# Antibody Fv variants against a Pseudomonas DUF3892 protein

A tryptophan on a β-strand, offering both its ring and its backbone to a binder, distinguished the modelled site on this DUF3892 domain-containing protein from Pseudomonas. All structures and affinity changes were a model's predictions, not measurements.

Target sequence: MSFLIYRTKIDSASGNIVAVRTCAKGGNEWFWVETGFIVQLIKQGVVFNTFREIGKDNWKIGAQVEIYDEKFLRTVANGTEKDNLESLPSDKV

Starting Fv: VH: QVQLQQSGPRLVRPSQTLSLTCAISGDSDSETVYYLSWIRQSPSRGLEWLGRTLSHFPGNDDYAVSVKSRITVNPDTSRNQFTLQLNSVTPEDTALYYCARSLLTPDRDGNPFDYWGQGTLVTVSS VL: QSALTQPASVSGSPGQSITISCTGTSSDVERYNFISWYQQHPDKAPKVLLYENTKRASGVSSRFSGSKSGNTASLTISGLQAEDQADYHCSSHLFGGYVVFGGGTKLTVL

Folding the sequences together gives this model.
Amino acid sequence: MSFLIYRTKIDSASGNIVAVRTCAKGGNEWFWVETGFIVQLIKQGVVFNTFREIGKDNWKIGAQVEIYDEKFLRTVANGTEKDNLESLPSDKV
Amino acid sequence: QVQLQQSGPRLVRPSQTLSLTCAISGDSDSETVYYLSWIRQSPSRGLEWLGRTLSHFPGNDDYAVSVKSRITVNPDTSRNQFTLQLNSVTPEDTALYYCARSLLTPDRDGNPFDYWGQGTLVTVSS
Amino acid sequence: QSALTQPASVSGSPGQSITISCTGTSSDVERYNFISWYQQHPDKAPKVLLYENTKRASGVSSRFSGSKSGNTASLTISGLQAEDQADYHCSSHLFGGYVVFGGGTKLTVL
Repeated sequence: MSFLIYRTKIDSASGNIVAVRTCAKGGNEWFWVETGFIVQLIKQGVVFNTFREIGKDNWKIGAQVEIYDEKFLRTVANGTEKDNLESLPSDKV
Repeated sequence: QVQLQQSGPRLVRPSQTLSLTCAISGDSDSETVYYLSWIRQSPSRGLEWLGRTLSHFPGNDDYAVSVKSRITVNPDTSRNQFTLQLNSVTPEDTALYYCARSLLTPDRDGNPFDYWGQGTLVTVSS
Repeated sequence: QSALTQPASVSGSPGQSITISCTGTSSDVERYNFISWYQQHPDKAPKVLLYENTKRASGVSSRFSGSKSGNTASLTISGLQAEDQADYHCSSHLFGGYVVFGGGTKLTVL
């Protein structure tokens, strides 16, 4: 099972990603899910990829998301520096 | 600029398999993720969505309950081309068949069919 | 109810406004913005007019507008013109990727 992430929620005080906007690949209902639960799902083998707008209404599946330092999210290095979590649209809380 | 071009036979005998092809061209080198759907139209049923498959990612198919046991939509993994197969057809499968594209976009409540093929009238009769 | 209900026909005179209804369930219409509208001229494929109940597709005239109230979505065509004579279809996207269409409405411009 794989999921897409197109948006992040960032805690203004820490700068950490605290939630992501995500949907099953091919699905049509998107949810905010806290980073901690995403981490647990990745540890269970669930695959997450970025989902990025590359033109008006033109969306692409991007890099795979991985855990670092046991509790944070980043993209897997695959030769595309533009395709990281920091480059996704974000909401500050 | 995106175009959907359909091909396939116009006459099919009962109990045989209806097979149609839809080719997408124009911005075909796009990395865009989209669904390709098949939709048919008849005087008795109007427009009827049959099923879809996701571009570039095989195994992401959805089918209408009414045809699920008889239908397959196959992407051509090497090309922007899609095939409808409908098994065990009857005269009630006589219809004008369309392929249509819908984009995959996040947080949009309903992705419309923004491009349609020209239609293929298929008659099922002895 | 899994089908969308549209009137079989509507008519109007040039310059008038007309409204075509599309009635479904709460899940089809009220709860979400799943309604799209398509125009179909004779012997032509349908062409999208509106999506997400109210949003116009690229190149579609502002004479076409959408709304909803309860379980009924509506397409309104203002300043009716002869070329608006066509069939009009609504659709709703159901969860699980399924799509349902209304029965269609024939618009006659008198």

Numbering is sequential along each chain and follows no antibody scheme. Binder residues are marked VH or VL, and unmarked residues belong to the target.

At the start, that tryptophan, W59, formed a backbone hydrogen bond with VH V33 and joined Y6, W30 and F51 around VH P106. Nearby, VH D107 paired with R21 and VH R108 with D57, while VH Y35 reached the K25–N28 loop. Each step was compared with the incumbent, the best design up to that point.

## Step 1: VH P106M

Predicted affinity fell sharply with VH P106M in CDR-H3. The proline had nestled against Y6, W30, F51 and W59, whereas the mutant could not be placed reliably. A flexible methionine probably lacked both the compact shape and the backbone restraint of proline. The starting design was retained.

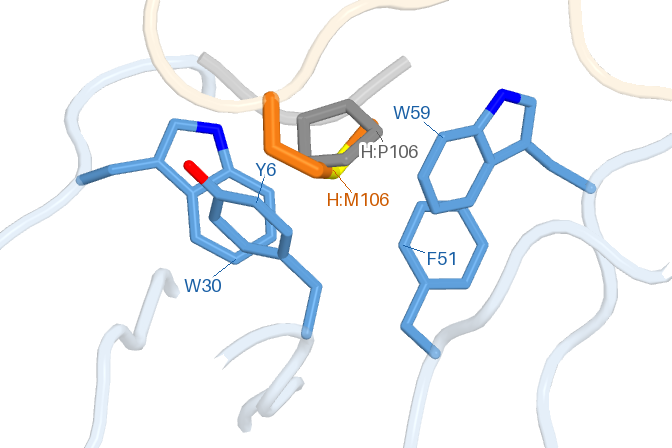
VH P106M beside Y6, W30, F51 and W59, with the old side chain in gray, the new in orange and target residues in blue. These views use one predicted model apiece and draw its polar contacts as dashes; the text counts only contacts that most of the models share.

## Step 2: VH T32N and VL F95Y

The calculation strongly disfavored VH T32N with VL F95Y, and both were dropped. The CDR-H1 threonine had rested against N58 and hydrogen-bonded to it, while the CDR-L3 phenylalanine only grazed N28. Disturbing the closer contact seemed the likelier cause, but no dependable complex emerged and neither mutation was tested alone.

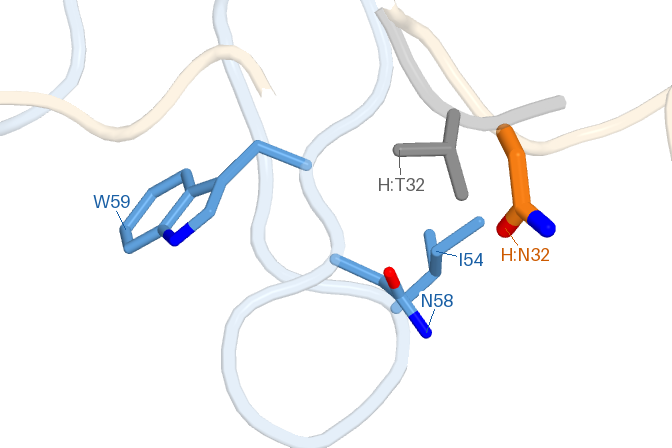
VH T32N with I54, N58 and W59.

## Step 3: VH V33Y and VH L104Y

Together, VH V33Y and VH L104Y increased predicted affinity and gave a new incumbent. VH Y104 kept the leucine's contact with F51 and added hydrogen bonds to W30 and the G27 backbone, suggesting a good match to a spot with both hydrophobic and polar surfaces. VH Y33 lay against F51 and I61 but lacked the valine's backbone bond to W59. At G26, a hydrogen bond from VH N60 replaced that from VH Y35. The gain could not be assigned to either tyrosine alone.

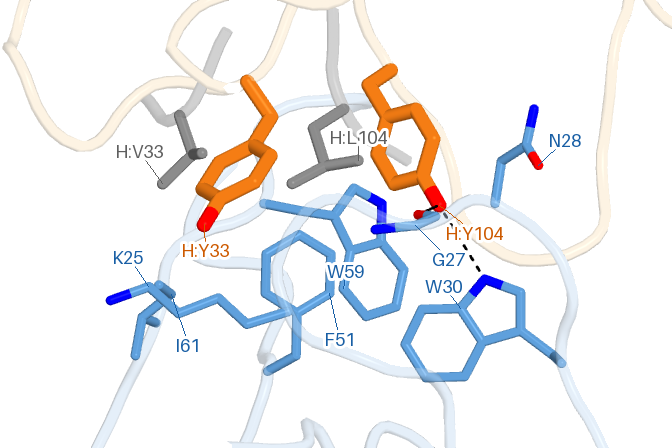
VH V33Y and VH L104Y with G27, W30, F51, W59 and I61.

## Step 4: VH Y104R

VH Y104R was expected to reduce affinity greatly and was rejected. It removed the ring adjoining F51 and the hydroxyl available to G27 and W30. The resulting complex was too uncertain to show what arginine did instead.

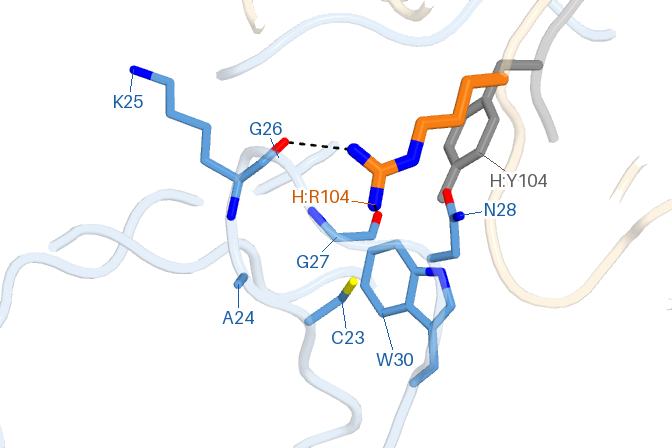
VH Y104R with the C23–N28 segment and W30.

## Step 5: VH F57W

Predicted affinity was essentially unchanged by VH F57W, so the incumbent stood. Both rings at this CDR-H2 position lay along K25, with tryptophan touching I61 in place of G26. VH T105 regained contact with W59, but losses included the VH E31 salt bridge to K60 and the VH Y104 bond to W30. These shifts may have offset one another.

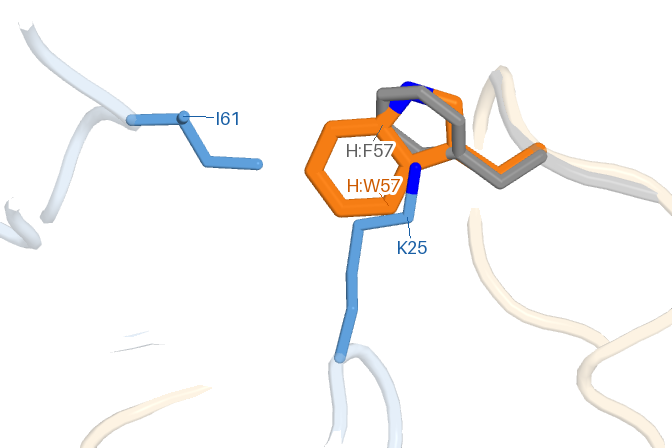
VH F57W with K25 and I61, the old binder superimposed on the new pose.

## Step 6: VH Y33V and VH Y104M

Combining VH Y33V with VH Y104M decreased predicted affinity, and the pair was discarded. Valine recovered the backbone bond to W59 while still touching F51 and I61. Methionine preserved the F51 contact but not the hydrogen bonds to G27 and W30, a loss that plausibly outweighed any benefit from valine.

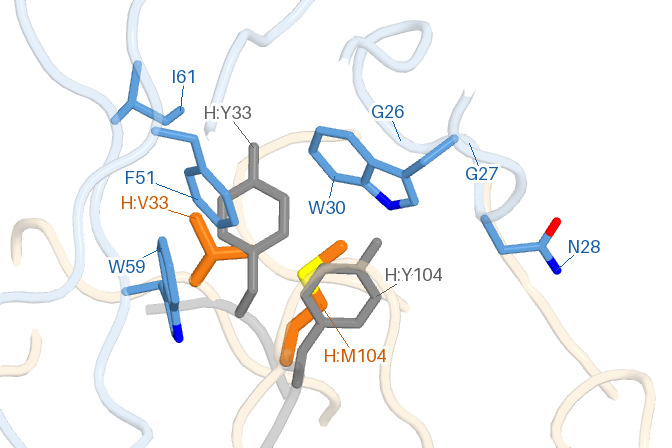
VH Y33V and VH Y104M with G27, W30, F51, W59 and I61.

## Step 7: VH T105I

Predicted affinity rose with VH T105I, which was carried forward. Threonine had only brushed D57 and W59, whereas isoleucine packed against both, its larger nonpolar surface probably covering the tryptophan better. The neighboring bonds also rearranged: VH Y35 and VH Y104 now bonded to the G26 backbone, VH N60 ceased to, and VH Y104 gave up its bond to W30.

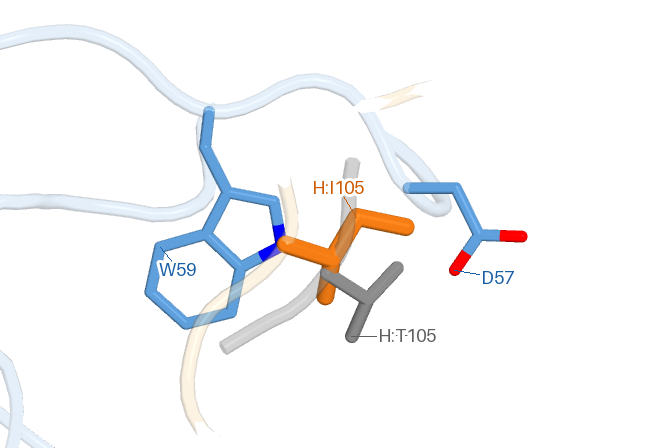
VH T105I with D57 and W59.

## Step 8: VH N60Y and VH Y104R

VH N60Y with VH Y104R was disfavored by the calculation and not kept. The new CDR-H2 tyrosine touched G26, as asparagine had. Arginine reached F51 and hydrogen-bonded to the backbone of A24, K25 and G27, but no longer lay against G26 and G27. Glycines leave the backbone exposed, and a flat ring may fit that surface better.

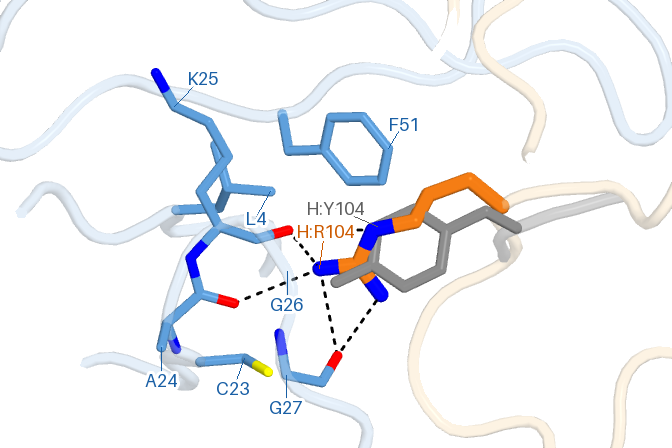
VH Y104R with L4, the C23–G27 segment and F51.

## Step 9: VH Y104R

On its own in the incumbent carrying VH I105, VH Y104R lowered predicted affinity and was set aside. Arginine again bonded to the A24, K25 and G27 backbone, but the tyrosine's packing against G26, G27 and F51 was gone. Hydrogen bonds apparently could not replace that fit, so arginine alone might have explained the decline in step 8.

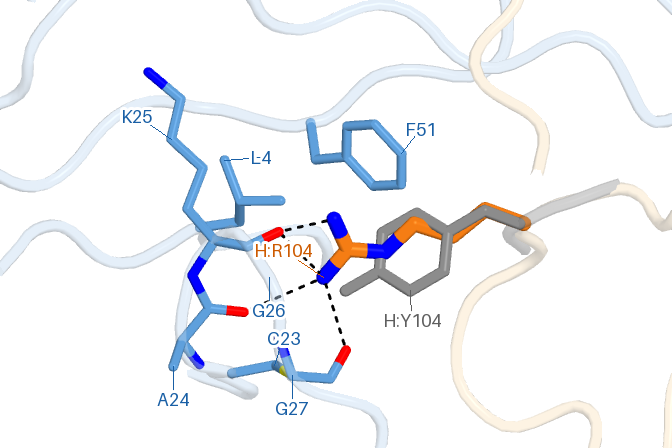
VH Y104R near A24, K25, G26, G27 and F51.

## Step 10: VH Y104F and VH P106V

With VH Y104F and VH P106V, predicted affinity fell steeply, leaving the incumbent in place. Phenylalanine lacked the hydroxyl for bonding to the glycine loop, and valine removed the proline ring from the aromatic cluster. No reliable pose was obtained. The result echoed step 1, although either mutation could have contributed.

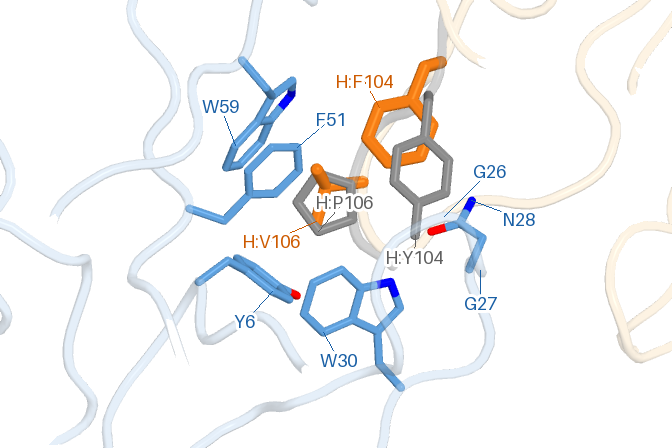
VH Y104F and VH P106V with Y6, G26, G27, W30, F51 and W59.

## Step 11: VH E31Y and VL G96Q

The calculation was indifferent to VH E31Y with VL G96Q, and neither was adopted. Tyrosine kept the glutamate's contact with K60 and also reached I54, while VH L103 lost contact with D57. VL Q96, like the glycine before it, only skimmed N28. Both positions appeared to tolerate these larger side chains.

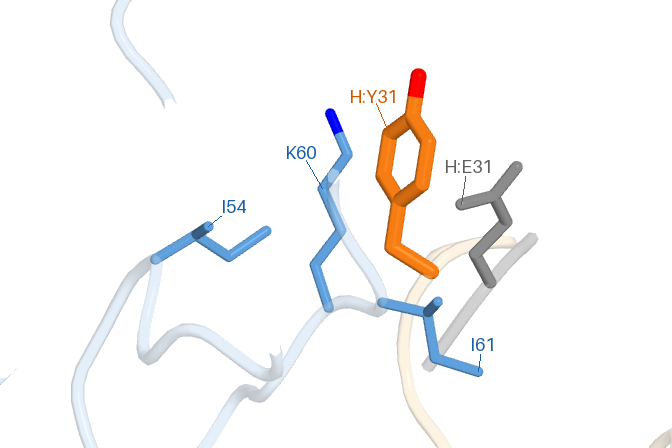
VH E31Y with I54, K60 and I61.

## Step 12: VH Y104T and VH D107E

VH Y104T plus VH D107E caused a large decrease in predicted affinity and was rejected. Glutamate reproduced the aspartate's contacts, including the R21 salt bridge and the Y6 hydrogen bond. Threonine, however, lost the glycine loop and scarcely reached F51 or W59. The contacts thus pointed to the missing tyrosine, though a cost from the longer acid could not be excluded.

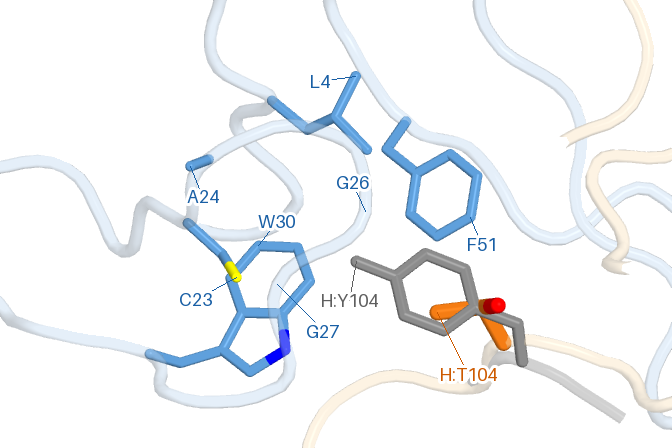
VH Y104T with G26, G27, W30 and F51.

## Step 13: VH D29V and VH Y104L

The pairing of VH D29V and VH Y104L was expected to reduce affinity, so the incumbent remained. VH D29 had been at the fringe of I54 and N58, and valine found no consistent partner. Leucine held on to F51 but not to G26 or G27. A new bond from VH R52 to the G26 backbone apparently did not compensate.

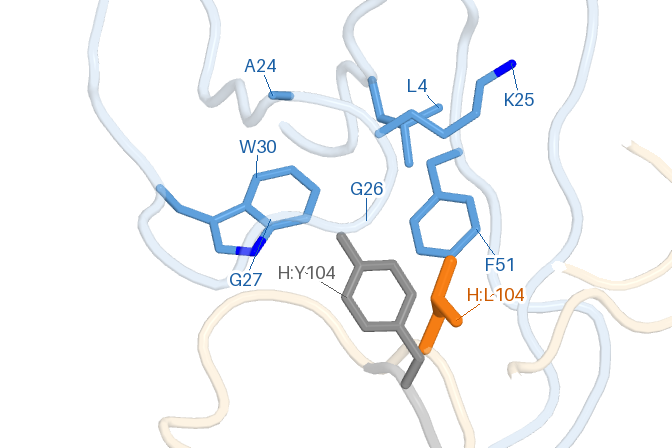
VH Y104L with K25, G26, G27 and F51.

## Step 14: VH Y33V and VH N60Y

Predicted affinity rose markedly when VH Y33V was combined with VH N60Y, and this variant became the incumbent. Valine restored the backbone bond to W59 without sacrificing contact with F51 or I61. VH Y60 leaned against K25, whose long aliphatic stem can accommodate a ring, whereas asparagine had touched G26.

These mutations had appeared separately in steps 6 and 8, each time alongside a replacement of VH Y104 that may have masked a benefit. Their individual shares of the gain remained unresolved.

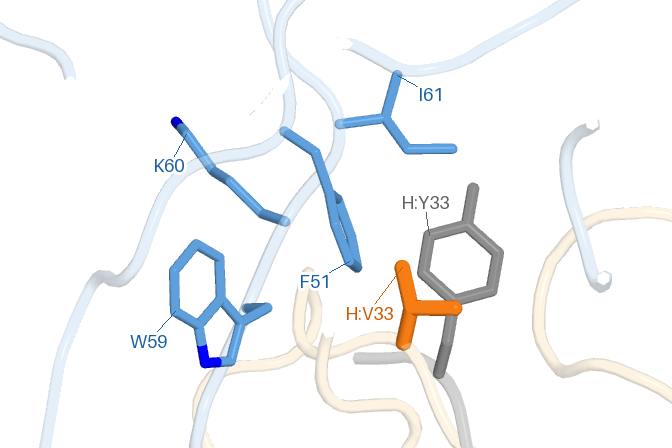
VH Y33V with F51, W59, K60 and I61.

## Step 15: VH F57E and VH D107V

VH F57E with VH D107V was heavily disfavored by the calculation and was not retained. Glutamate traded aromatic packing against K25 and I61 for a salt bridge to K25. Valine still touched Y6 but lost the hydrogen bond to it, the W30 contact and the R21 salt bridge. The new ion pair, even with an added bond from VH Y60 to S2, seemed a poor exchange for these combined losses.

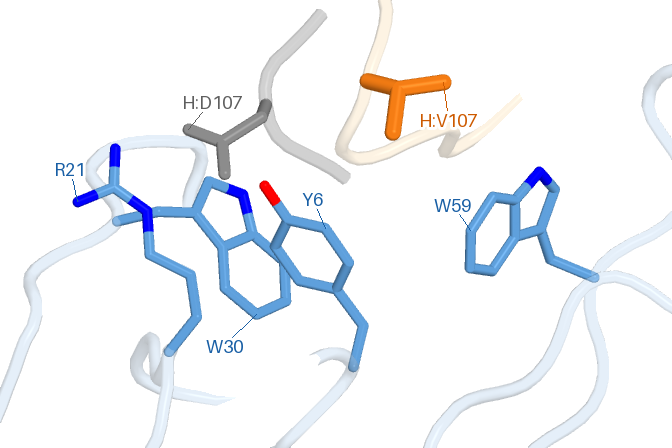
VH D107V with Y6, R21, W30 and W59.

## The final design and the target's preferences

The best design came from step 14. It differed from the start by VH N60Y, VH L104Y and VH T105I, and had a confidently modelled interface with far higher predicted affinity.

Final Fv: VH: QVQLQQSGPRLVRPSQTLSLTCAISGDSDSETVYYLSWIRQSPSRGLEWLGRTLSHFPGYDDYAVSVKSRITVNPDTSRNQFTLQLNSVTPEDTALYYCARSLYIPDRDGNPFDYWGQGTLVTVSS VL: QSALTQPASVSGSPGQSITISCTGTSSDVERYNFISWYQQHPDKAPKVLLYENTKRASGVSSRFSGSKSGNTASLTISGLQAEDQADYHCSSHLFGGYVVFGGGTKLTVL

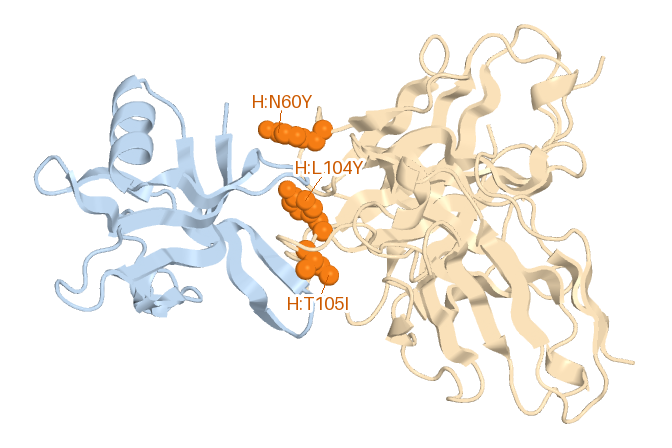
The final complex, with the target in pale blue, the binder in pale orange and side chains that differ from the start as orange spheres.

The predictions favored an interface centered on CDR-H3. At VH 104 they preferred tyrosine, which combined packing against F51 and the glycine loop with hydrogen bonds to the loop's backbone. Beside it they favored a hydrophobic isoleucine at VH 105 against W59, proline at VH 106 within the aromatic cluster, and aspartate at VH 107 facing R21 and Y6. Outside that loop, the preferred combination was a compact valine at VH 33, backbone-bonded to W59, with aromatic residues at VH 57 and VH 60 along K25.

The calculations argued against replacing VH Y104 with arginine or with side chains lacking its ring or hydroxyl, and against removing VH P106. They also supported keeping VH T32 and VH D107, although that evidence came only from paired mutations. Added hydrogen bonds or salt bridges were not predicted to help where they came at the cost of aromatic packing.